Q: Which surface of the target does the binder cover?

A: The target is an archaeal type II toxin of the RelE/ParE family. The binder, a nanobody, covers an edge strand near its N terminus and the helices that follow, where hydrophobic side chains lie among charged ones. All structures and binding effects here are computed predictions, not measurements.

Q: The target sequence is: MTFTVTLASQPRKFIKKLSEPNLARVFKKLDALSSNPLPKGAKIVEGRREKTYRVRAGDIRILYTVFWEEKVVLISIIDRRPTAYR

The starting nanobody is: QVQLQESGGGLVQAGGSLRLSCAASGSISQYLAGGWYRQAPGKLRELVAAINSTGNKYYADSVKGRFTISRDNAKNTVYLQMNSLKAEDTAVYYCNALRDDGDGLQLYWGQGTQVTVSS

Predicted structure:
């Protein structure tokens, strides 16, 4: 099953700044989402108008919506979550 | 619509070299990031190397020192120079790229090119 991964404007800016090791982490996660938009560890984000899922790539979170009929994954946010301790 | 086409695969003796190319064509687009994956029979697809638009690079530990990723923006092409090839490098190699064609950023995949390393 193959989904088209499309990214909004905010994720574009984030990706331009990526360096090792986060470049690899994010790329691997985008590849995984194109094959299976509900991978192990995906969670629903409550309180959103659109059904929104979240996955993590290290300390980076990726928020996305799945358009099942169109076979599209729309990445709306990629950012580094605030961390206290890891 | 953007299309990615891999080339440069083939059969090579162990210790030899190959250069893979991933050329983008179709709609005008700007490169943000991309890379090379490989998949051997019975194995999961793995990320081999990646490069973003500002020149930051990643290499898998298994290929560090032997493989080099590079990009020619004028030709819309990403290269993977593979030196000191080993039998375990035998796989189908796929490129991908995140490209912005004005309507948004999308992840594109090539069809793959076979690399076979004989002893």
């Amino acid at each position: 099953m193959t989904f088209t991964v499309t990214l909004a404007s905010q994720p574009r800016k984030f990706i331009k700044k990526l360096s090792e090791p986060n470049l690899a982490r994010v790329f691997k996660k985008l590849d995984a989402l194109s094959s299976n938009p509900l991978p192990k560890g995906a969670k629903i984000v409550e309180g959103r108008r659109e059904k929104t899922y979240r996955v993590r790539a290290g300390d980076i979170r990726i928020l996305y919506t799945v358009f099942w009929e169109e076979k599209v994954v729309l990445i709306s946010i990629i950012d580094r979550r605030p961390t206290a301790y890891r | 619509q953007v299309q990615l086409q891999e080339s440069g695969g083939g059969l090579v003796q162990a210790g030899g070299s190959l250069r893979l190319s991933c050329a983008a064509s179709g709609s005008i687009s700007q490169y943000l990031a991309g890379g090379w994956y490989r998949q051997a029979p019975g194995k999961l697809r793995e990320l081999v190397a990646a490069i973003n638009s500002t020149g930051n690079k990643y290499y898998a530990d298994s290929v560090k020192g032997r493989f080099t990723i590079s990009r020619d923006n004028a030709k819309n092409t990403v290269y993977l120079q593979m030196n000191s090839l080993k039998a375990e490098d035998t796989a189908v190699y796929y490129c991908n790229a995140l490209r912005d064609d004005g309507d948004g950023l999308q992840l594109y995949w090539g069809q793959g090119t076979q690399v076979t390393v004989s002893s």

Residues are numbered sequentially along each chain, not by an antibody scheme. The first design combines the binder mutations Ala33Pro and Asn96Ile. Is it predicted to bind more strongly than the start, or more weakly?

A: More weakly. In CDR1, Pro33 keeps alanine's contact with target Phe27 and adds target Ile15, while Ile96 in CDR3 settles against Phe27, which asparagine only grazes. However, binder Leu32 leaves target Arg12, and binder Asn56 loses its hydrogen bond to the target's Leu18 backbone. These shifts may outweigh the new packing, but neither mutation can be blamed individually.

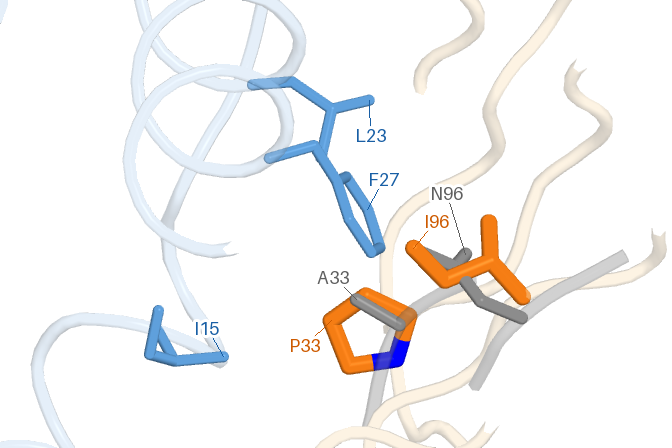
Ala33Pro and Asn96Ile near target Ile15, Leu23 and Phe27, with old side chains gray, new ones orange and target residues blue. Here and below, any dashes link polar atoms that lie close in one sampled model; the text follows the consensus of the predictions, so the two can differ.

Q: Does Tyr58Asp disrupt the predicted association?

A: Yes, it weakens it. Tyr58 in CDR2 rests against target Glu20 and Ala24, and the aspartate design cannot be placed reliably. Replacing a broad ring with a short acid plausibly removes packing and brings like charges together at Glu20.

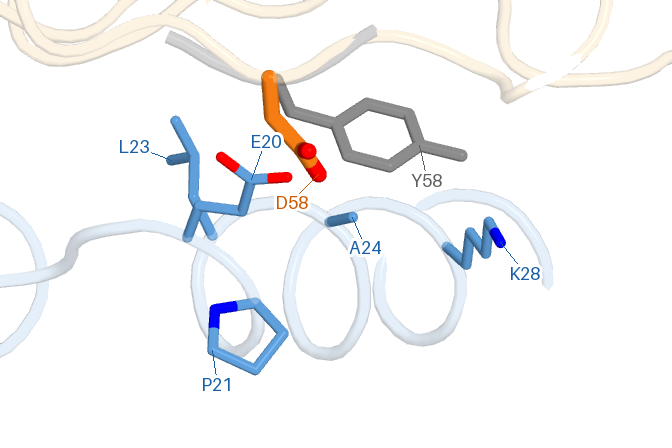
Tyr58Asp laid onto the earlier pose, near target Glu20, Leu23 and Ala24.

Q: Is Leu105Glu bad news for predicted binding?

A: Yes, it suffers. Leu105 in CDR3 forms a backbone hydrogen bond with target Leu7 and lies against both Leu7 and target Arg12. Glutamate keeps the bond and makes a salt bridge to Arg12, but gives up the packing with Leu7. An exposed ion pair may not repay the cost of putting charge beside a hydrophobic group.

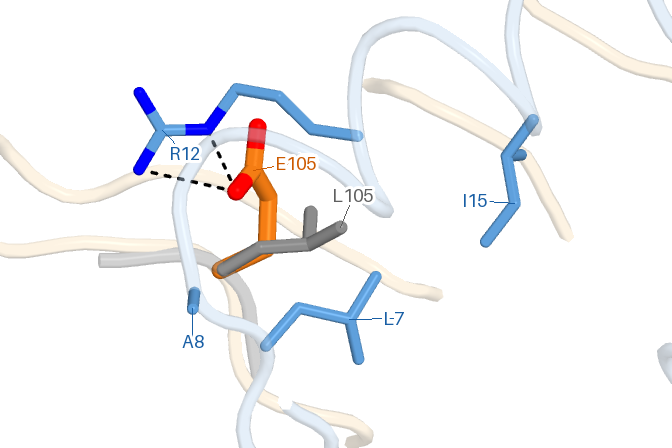
Leu105Glu beside target Leu7, Arg12 and Ile15.

Q: Is Thr54Trp expected to retain, exceed or fall short of the starting design's binding?

A: It falls short. Thr54 in CDR2 only brushes target Lys16, and with tryptophan there is no dependable pose. A bulky aromatic ring may be a poor match for this charged rim.

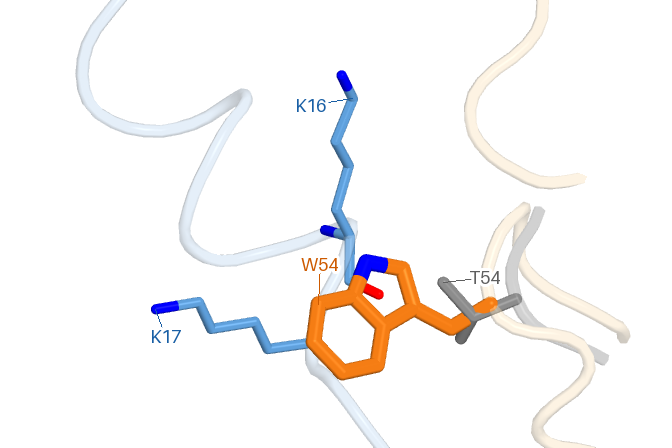
Thr54Trp near target Lys16 and Lys17.

Q: Which describes Leu105Arg in the predictions, a stronger binder or a weaker one?

A: Neither; it is about equivalent, so the start remains the current lead. Arginine loses leucine's contacts with target Leu7 and Arg12 and merely skims target Val5 and Thr6. Binder Leu107 also lets go of Val5. Meanwhile binder Tyr37 and Leu47 gain packing against target Phe27, though the contacts do not clearly explain the tie.

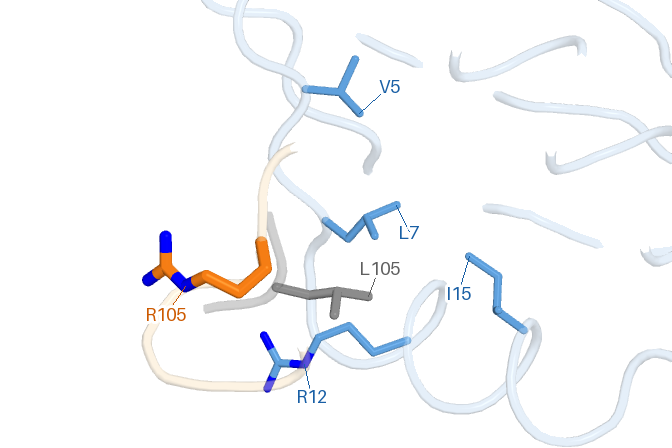
Leu105Arg near target Val5, Leu7 and Arg12.

Q: Do Leu32Phe and Tyr58Ile together disrupt the modelled association?

A: Yes, severely. Leu32 in CDR1 ordinarily lies along target Arg12 and Lys16, and Tyr58 covers target Glu20 and Ala24. The new design has no trustworthy pose. Phenylalanine might crowd the first site, and branched isoleucine might fail to replace a flat ring at the second, but their effects cannot be separated.

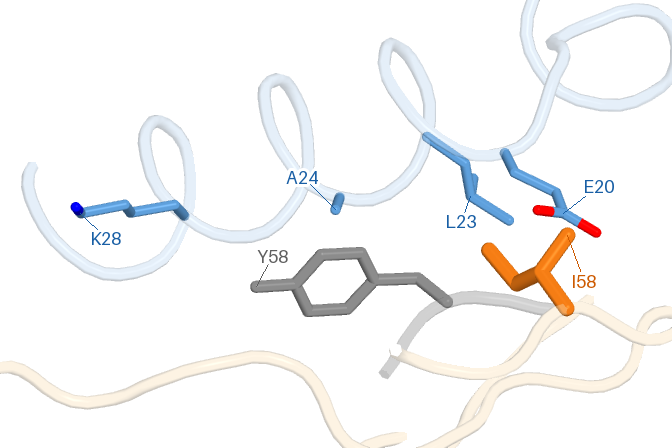
Tyr58Ile near target Glu20, Leu23, Ala24 and Lys28.

Q: Is Asn96Asp bad news for the expected affinity?

A: No, it is roughly neutral, and it is not kept. Aspartate sits against target Phe27, which asparagine hardly reaches, and binder Leu32 picks up target Ile15. The two side chains are similar in shape, and the added charge finds no partner on the target, which may explain the small effect.

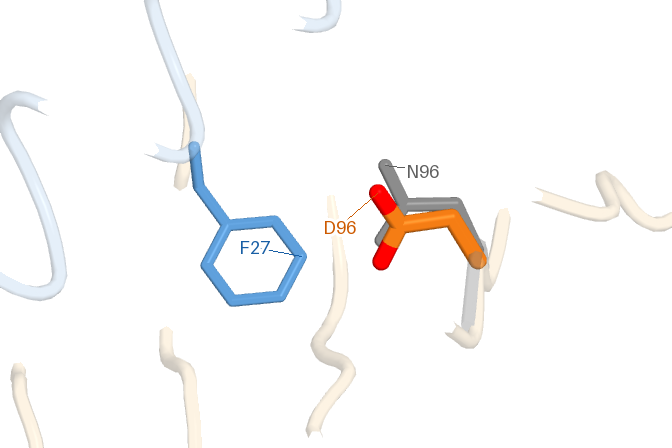
Asn96Asp beside target Phe27.

Q: Does Thr54Asp retain, exceed or fall short of the current lead's predicted binding?

A: It exceeds it and becomes the current lead. Like threonine, aspartate only grazes target Lys16, so no new contact explains the gain. Longer-range attraction between the acid and the lysine is a reasonable guess, and tryptophan could not offer that.

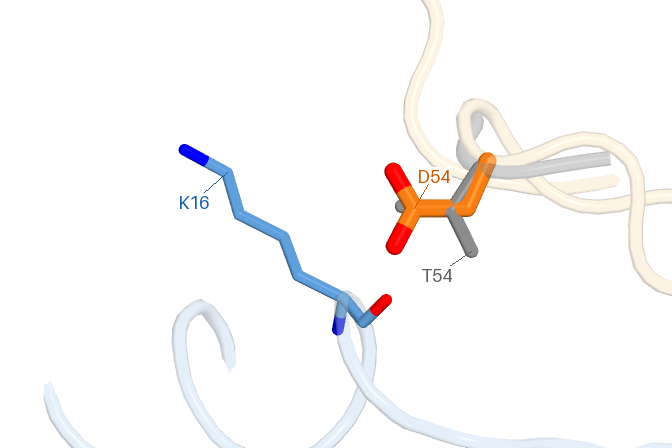
Thr54Asp near target Lys16.

Q: With Asp54 carried forward, are Gly35Val and Asp100Trp predicted to give a stronger binder or a weaker one?

A: A much weaker one. Gly35 in CDR1 sits just off target Phe27, while Asp100 in CDR3 lies against target Arg12 and forms a salt bridge with it. No reliable pose emerges for the pair. Valine may intrude on the space Phe27 needs, and tryptophan trades a charge for bulk; either or both could be responsible.

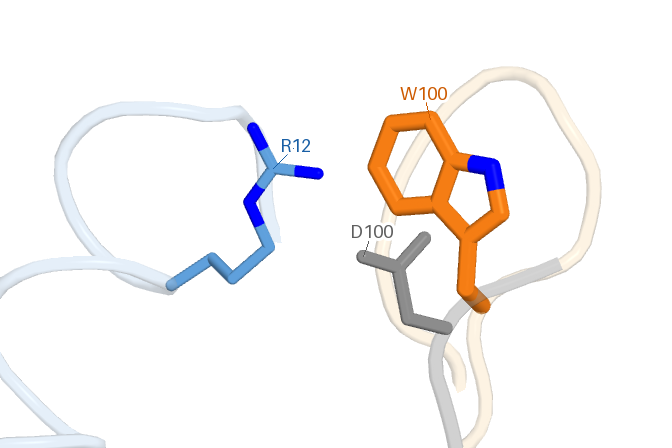
Asp100Trp near target Arg12.

Q: Does Leu105Trp disrupt the computed association?

A: Yes, it weakens it. Tryptophan preserves leucine's backbone bond to target Leu7 and its contacts with Leu7 and target Arg12. Yet binder Asp100 loses its salt bridge to Arg12, and binder Ala33 loses target Phe27, although other residues gain contacts. The large ring seems to fit at its neighbors' expense.

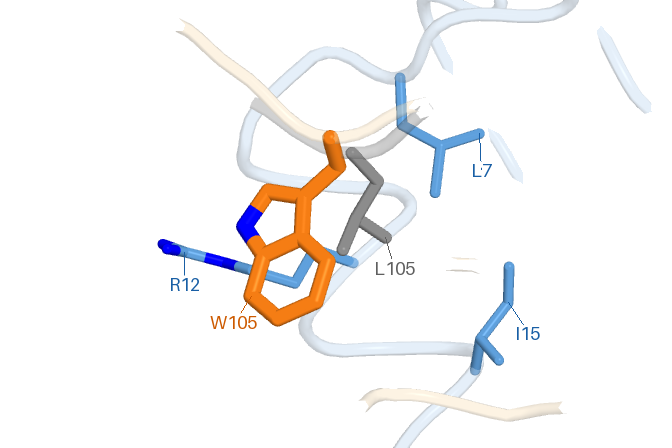
Leu105Trp beside target Leu7, Arg12 and Ile15.

Q: Is Asn52Leu bad news in the predictions?

A: Yes, binding drops. Asn52 in CDR2 hydrogen-bonds to the backbone of target Leu18, in a loop between helices. Leucine cannot make that bond and leans on target Glu20 and Leu23 instead, while binder Leu47 comes away from target Ala24 and Lys28. Despite gains elsewhere, the exposed backbone appears to prefer a polar partner.

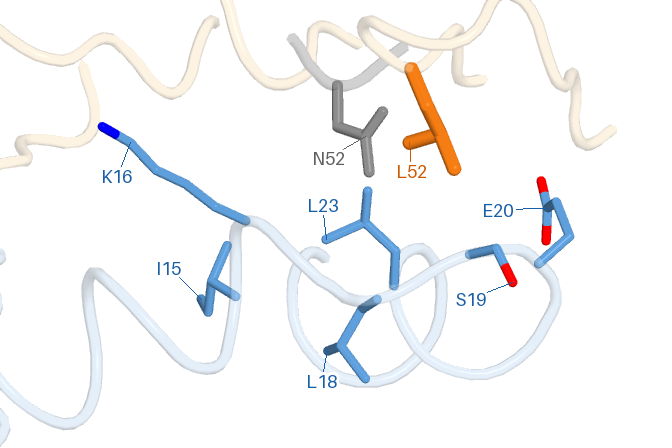
Asn52Leu near target Leu18, Glu20 and Leu23.

Q: Should Gly35Glu with Asp100Asn retain, exceed or fall short of the current lead's modelled binding?

A: It falls far short, and its pose is uncertain. Glutamate introduces bulk and charge where glycine leaves room beside target Phe27, and asparagine removes the charge that pairs with target Arg12. Both designs that enlarge Gly35 fare badly, which suggests a tight space, but both also alter position 100.

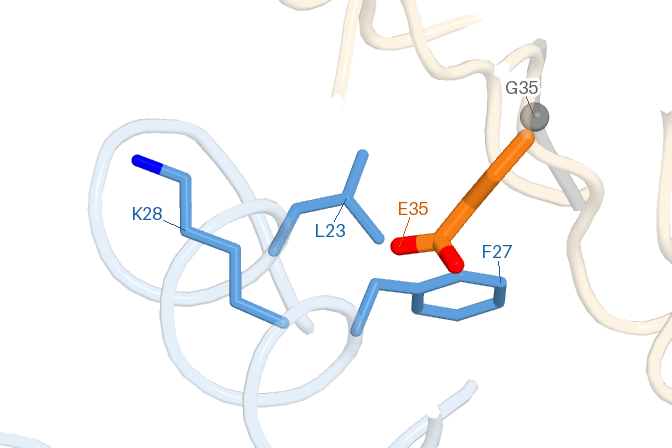
Gly35Glu laid onto the earlier pose, near target Leu23, Phe27 and Lys28.

Q: Is the design with Gly102Leu and Leu105His a stronger or a weaker predicted binder?

A: A weaker one. Position 102 in CDR3 has no lasting target contact as either glycine or leucine. His105 loses the backbone bond to target Leu7 and the packing with Leu7 and Arg12, only brushing target Val5 and Thr6. Arg105 makes a similar retreat without a penalty, so that loss is not a full explanation. Replacing glycine may also restrict the loop.

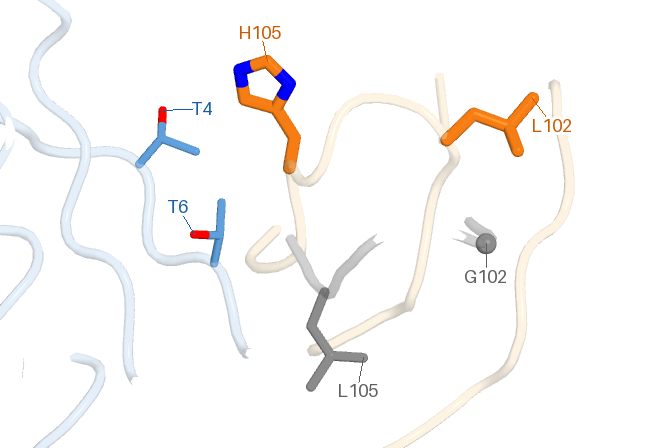
Leu105His and Gly102Leu near target Thr4 and Thr6, with the old binder laid onto the new pose.

Q: Do Leu105Ala and Gln106Ile disrupt the predicted association?

A: No, they promote it, and both join Asp54 in the current lead. Ala105 gives up side-chain packing with target Leu7 but keeps the backbone bond to it and the contact with target Arg12. Ile106 rests on target Thr6, whereas glutamine only skims that strand. Isoleucine favors an extended backbone, which may suit pairing along a strand edge, but the credit belongs to the two mutations jointly.

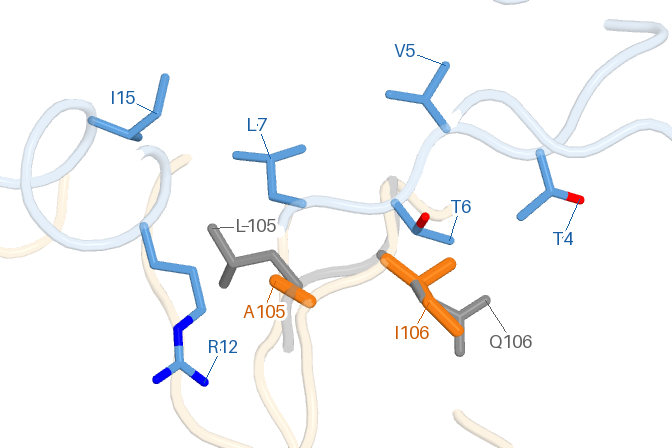
Leu105Ala and Gln106Ile near target Thr6, Leu7 and Arg12.

Q: Are Ser53Asp and Ala105Tyr bad news for the expected binding?

A: Yes, it suffers greatly. Asp53 in CDR2 forms a salt bridge with target Lys16, which serine scarcely reaches. Tyr105 keeps alanine's contacts and adds a hydrogen bond involving the backbone at target Thr6. However, binder Asp100 loses both its packing and its salt bridge with target Arg12. The resemblance to Trp105 suggests that a big ring here displaces Asp100, although Asp53 could contribute too.

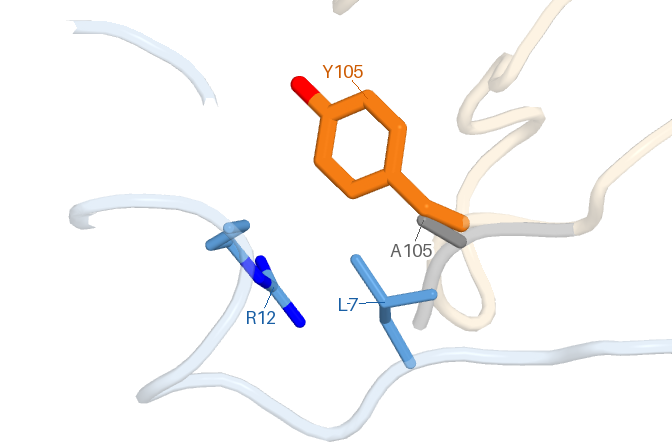
Ala105Tyr beside target Leu7 and Arg12.

Q: Are Gly34Ile and Leu107Arg together predicted to retain, exceed or fall short of the current lead's binding?

A: They fall far short. Gly34 in CDR1 lies just within reach of target Phe27. Leu107 in CDR3 pairs its backbone with target Val5 and nestles against Val5 and target Leu30. The new design cannot be positioned with confidence. Crowding from isoleucine and arginine's charge in a hydrophobic patch are both plausible causes.

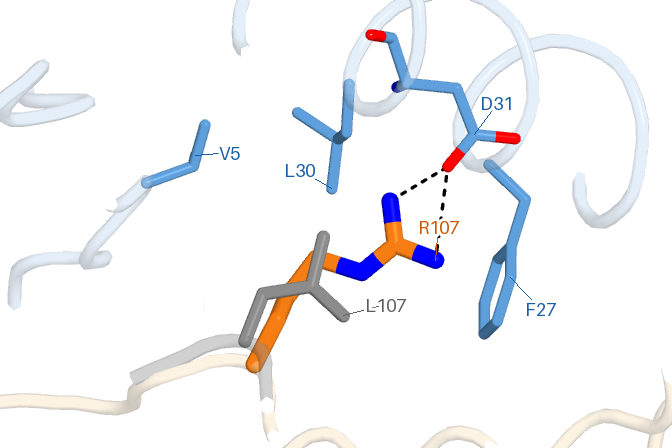
Leu107Arg near target Val5, Phe27, Leu30 and Asp31.

Q: Does Asp100Glu make a stronger or a weaker binder in the predictions?

A: A much stronger one, and it becomes the current lead. Glutamate keeps aspartate's packing and salt bridge with target Arg12, and its extra methylene lets it pair with target Lys16 too. Binder Asp103 gains a backbone hydrogen bond with Arg12, while binder Asn52 and Asn56 lose bonds to the target's backbone at Lys16 and Leu18, respectively. The longer reach may help, as may a better seating of the loop.

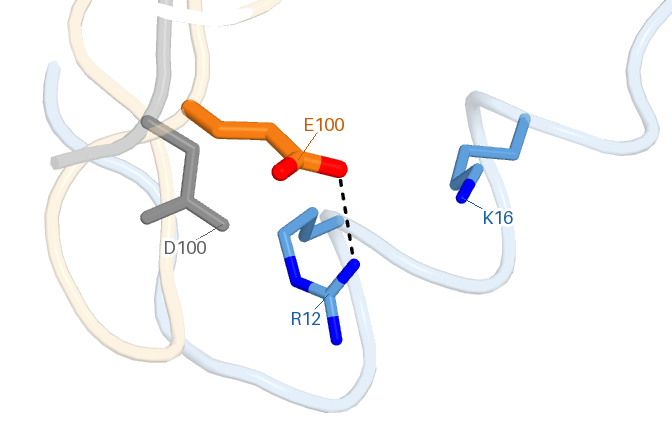
Asp100Glu beside target Arg12 and Lys16.

Q: Does Leu107Val disrupt the modelled association?

A: No, it is essentially unaffected, and the current lead keeps leucine. Valine preserves both the backbone bond and the packing with target Val5, and binder Ala105 gains contact with target Arg12. A smaller hydrophobic side chain appears sufficient here.

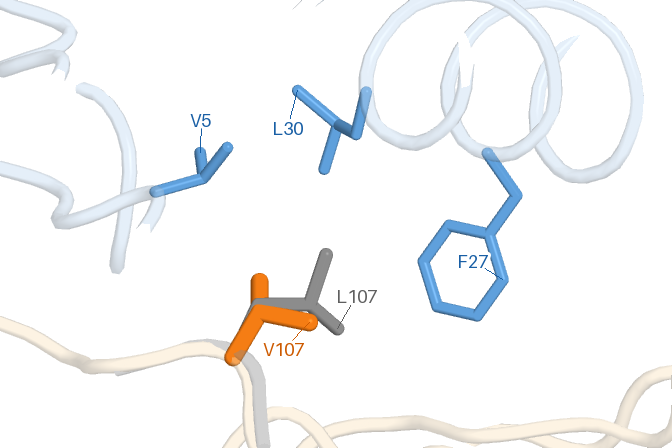
Leu107Val near target Val5, Phe27 and Leu30.

Q: Are Tyr58Phe and Glu100Pro bad news for predicted binding?

A: No, the result is about level, and the current lead stands. Phe58 covers target Glu20 and Ala24 as tyrosine does, suggesting that the ring matters more than the hydroxyl. Pro100 stays against target Arg12, but the salt bridges disappear, as does binder Asp103's hydrogen bond. Binder Asn52 and Asn56 regain their bonds to the target's backbone. That recovery, or proline's rigidity, may compensate, so an acid at position 100 is not indispensable in this combination.

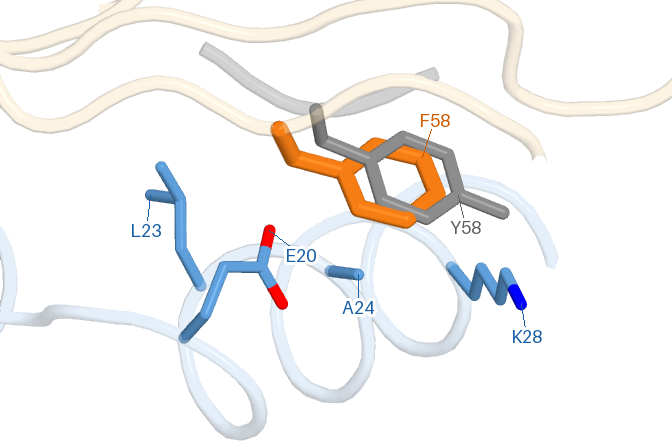
Tyr58Phe near target Glu20, Leu23, Ala24 and Lys28.

Q: Which design is best overall?

A: The one carrying Thr54Asp, Asp100Glu, Leu105Ala and Gln106Ile. It is predicted to bind far better than the start, with a confidently modelled interface.

Its sequence is: QVQLQESGGGLVQAGGSLRLSCAASGSISQYLAGGWYRQAPGKLRELVAAINSDGNKYYADSVKGRFTISRDNAKNTVYLQMNSLKAEDTAVYYCNALREDGDGAILYWGQGTQVTVSS

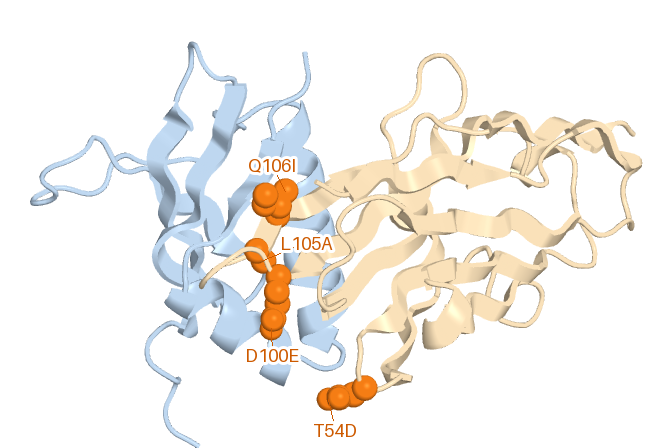
The final complex, with the target pale blue, the binder pale orange and side chains that differ from the start as orange spheres.

Q: What does this target want from a binder?

A: The predictions favor a close hydrophobic fit with well-placed polar groups around it. Binder Ala33 and Leu98 meet target Phe27, and Leu98 also reaches target Leu7 and Ile15. In the framework, Leu47 covers target Ala24 and Lys28, while Tyr37, Arg45 and Trp109 gather around target Asp31. Several of these are never mutated, so their importance is inferred from contacts.

Along the target's edge strand, the predictions favor backbone pairing from binder positions 105 and 107, with alanine and isoleucine together at 105 and 106 and leucine or valine at 107. Near target Arg12 and Lys16, they favor glutamate over aspartate at binder position 100, though proline does about as well when accompanied by Phe58. In CDR2, they favor aspartate at 54, a hydrogen-bonding asparagine at 52 and an aromatic ring at 58.

They disfavor tryptophan at 54, aspartate at 58, and glutamate or large rings at 105. Enlarging Gly34 or Gly35 and placing arginine at 107 also look risky, though that evidence comes only from paired mutations. An added contact or salt bridge is no guarantee of better predicted binding, because neighboring residues can lose theirs.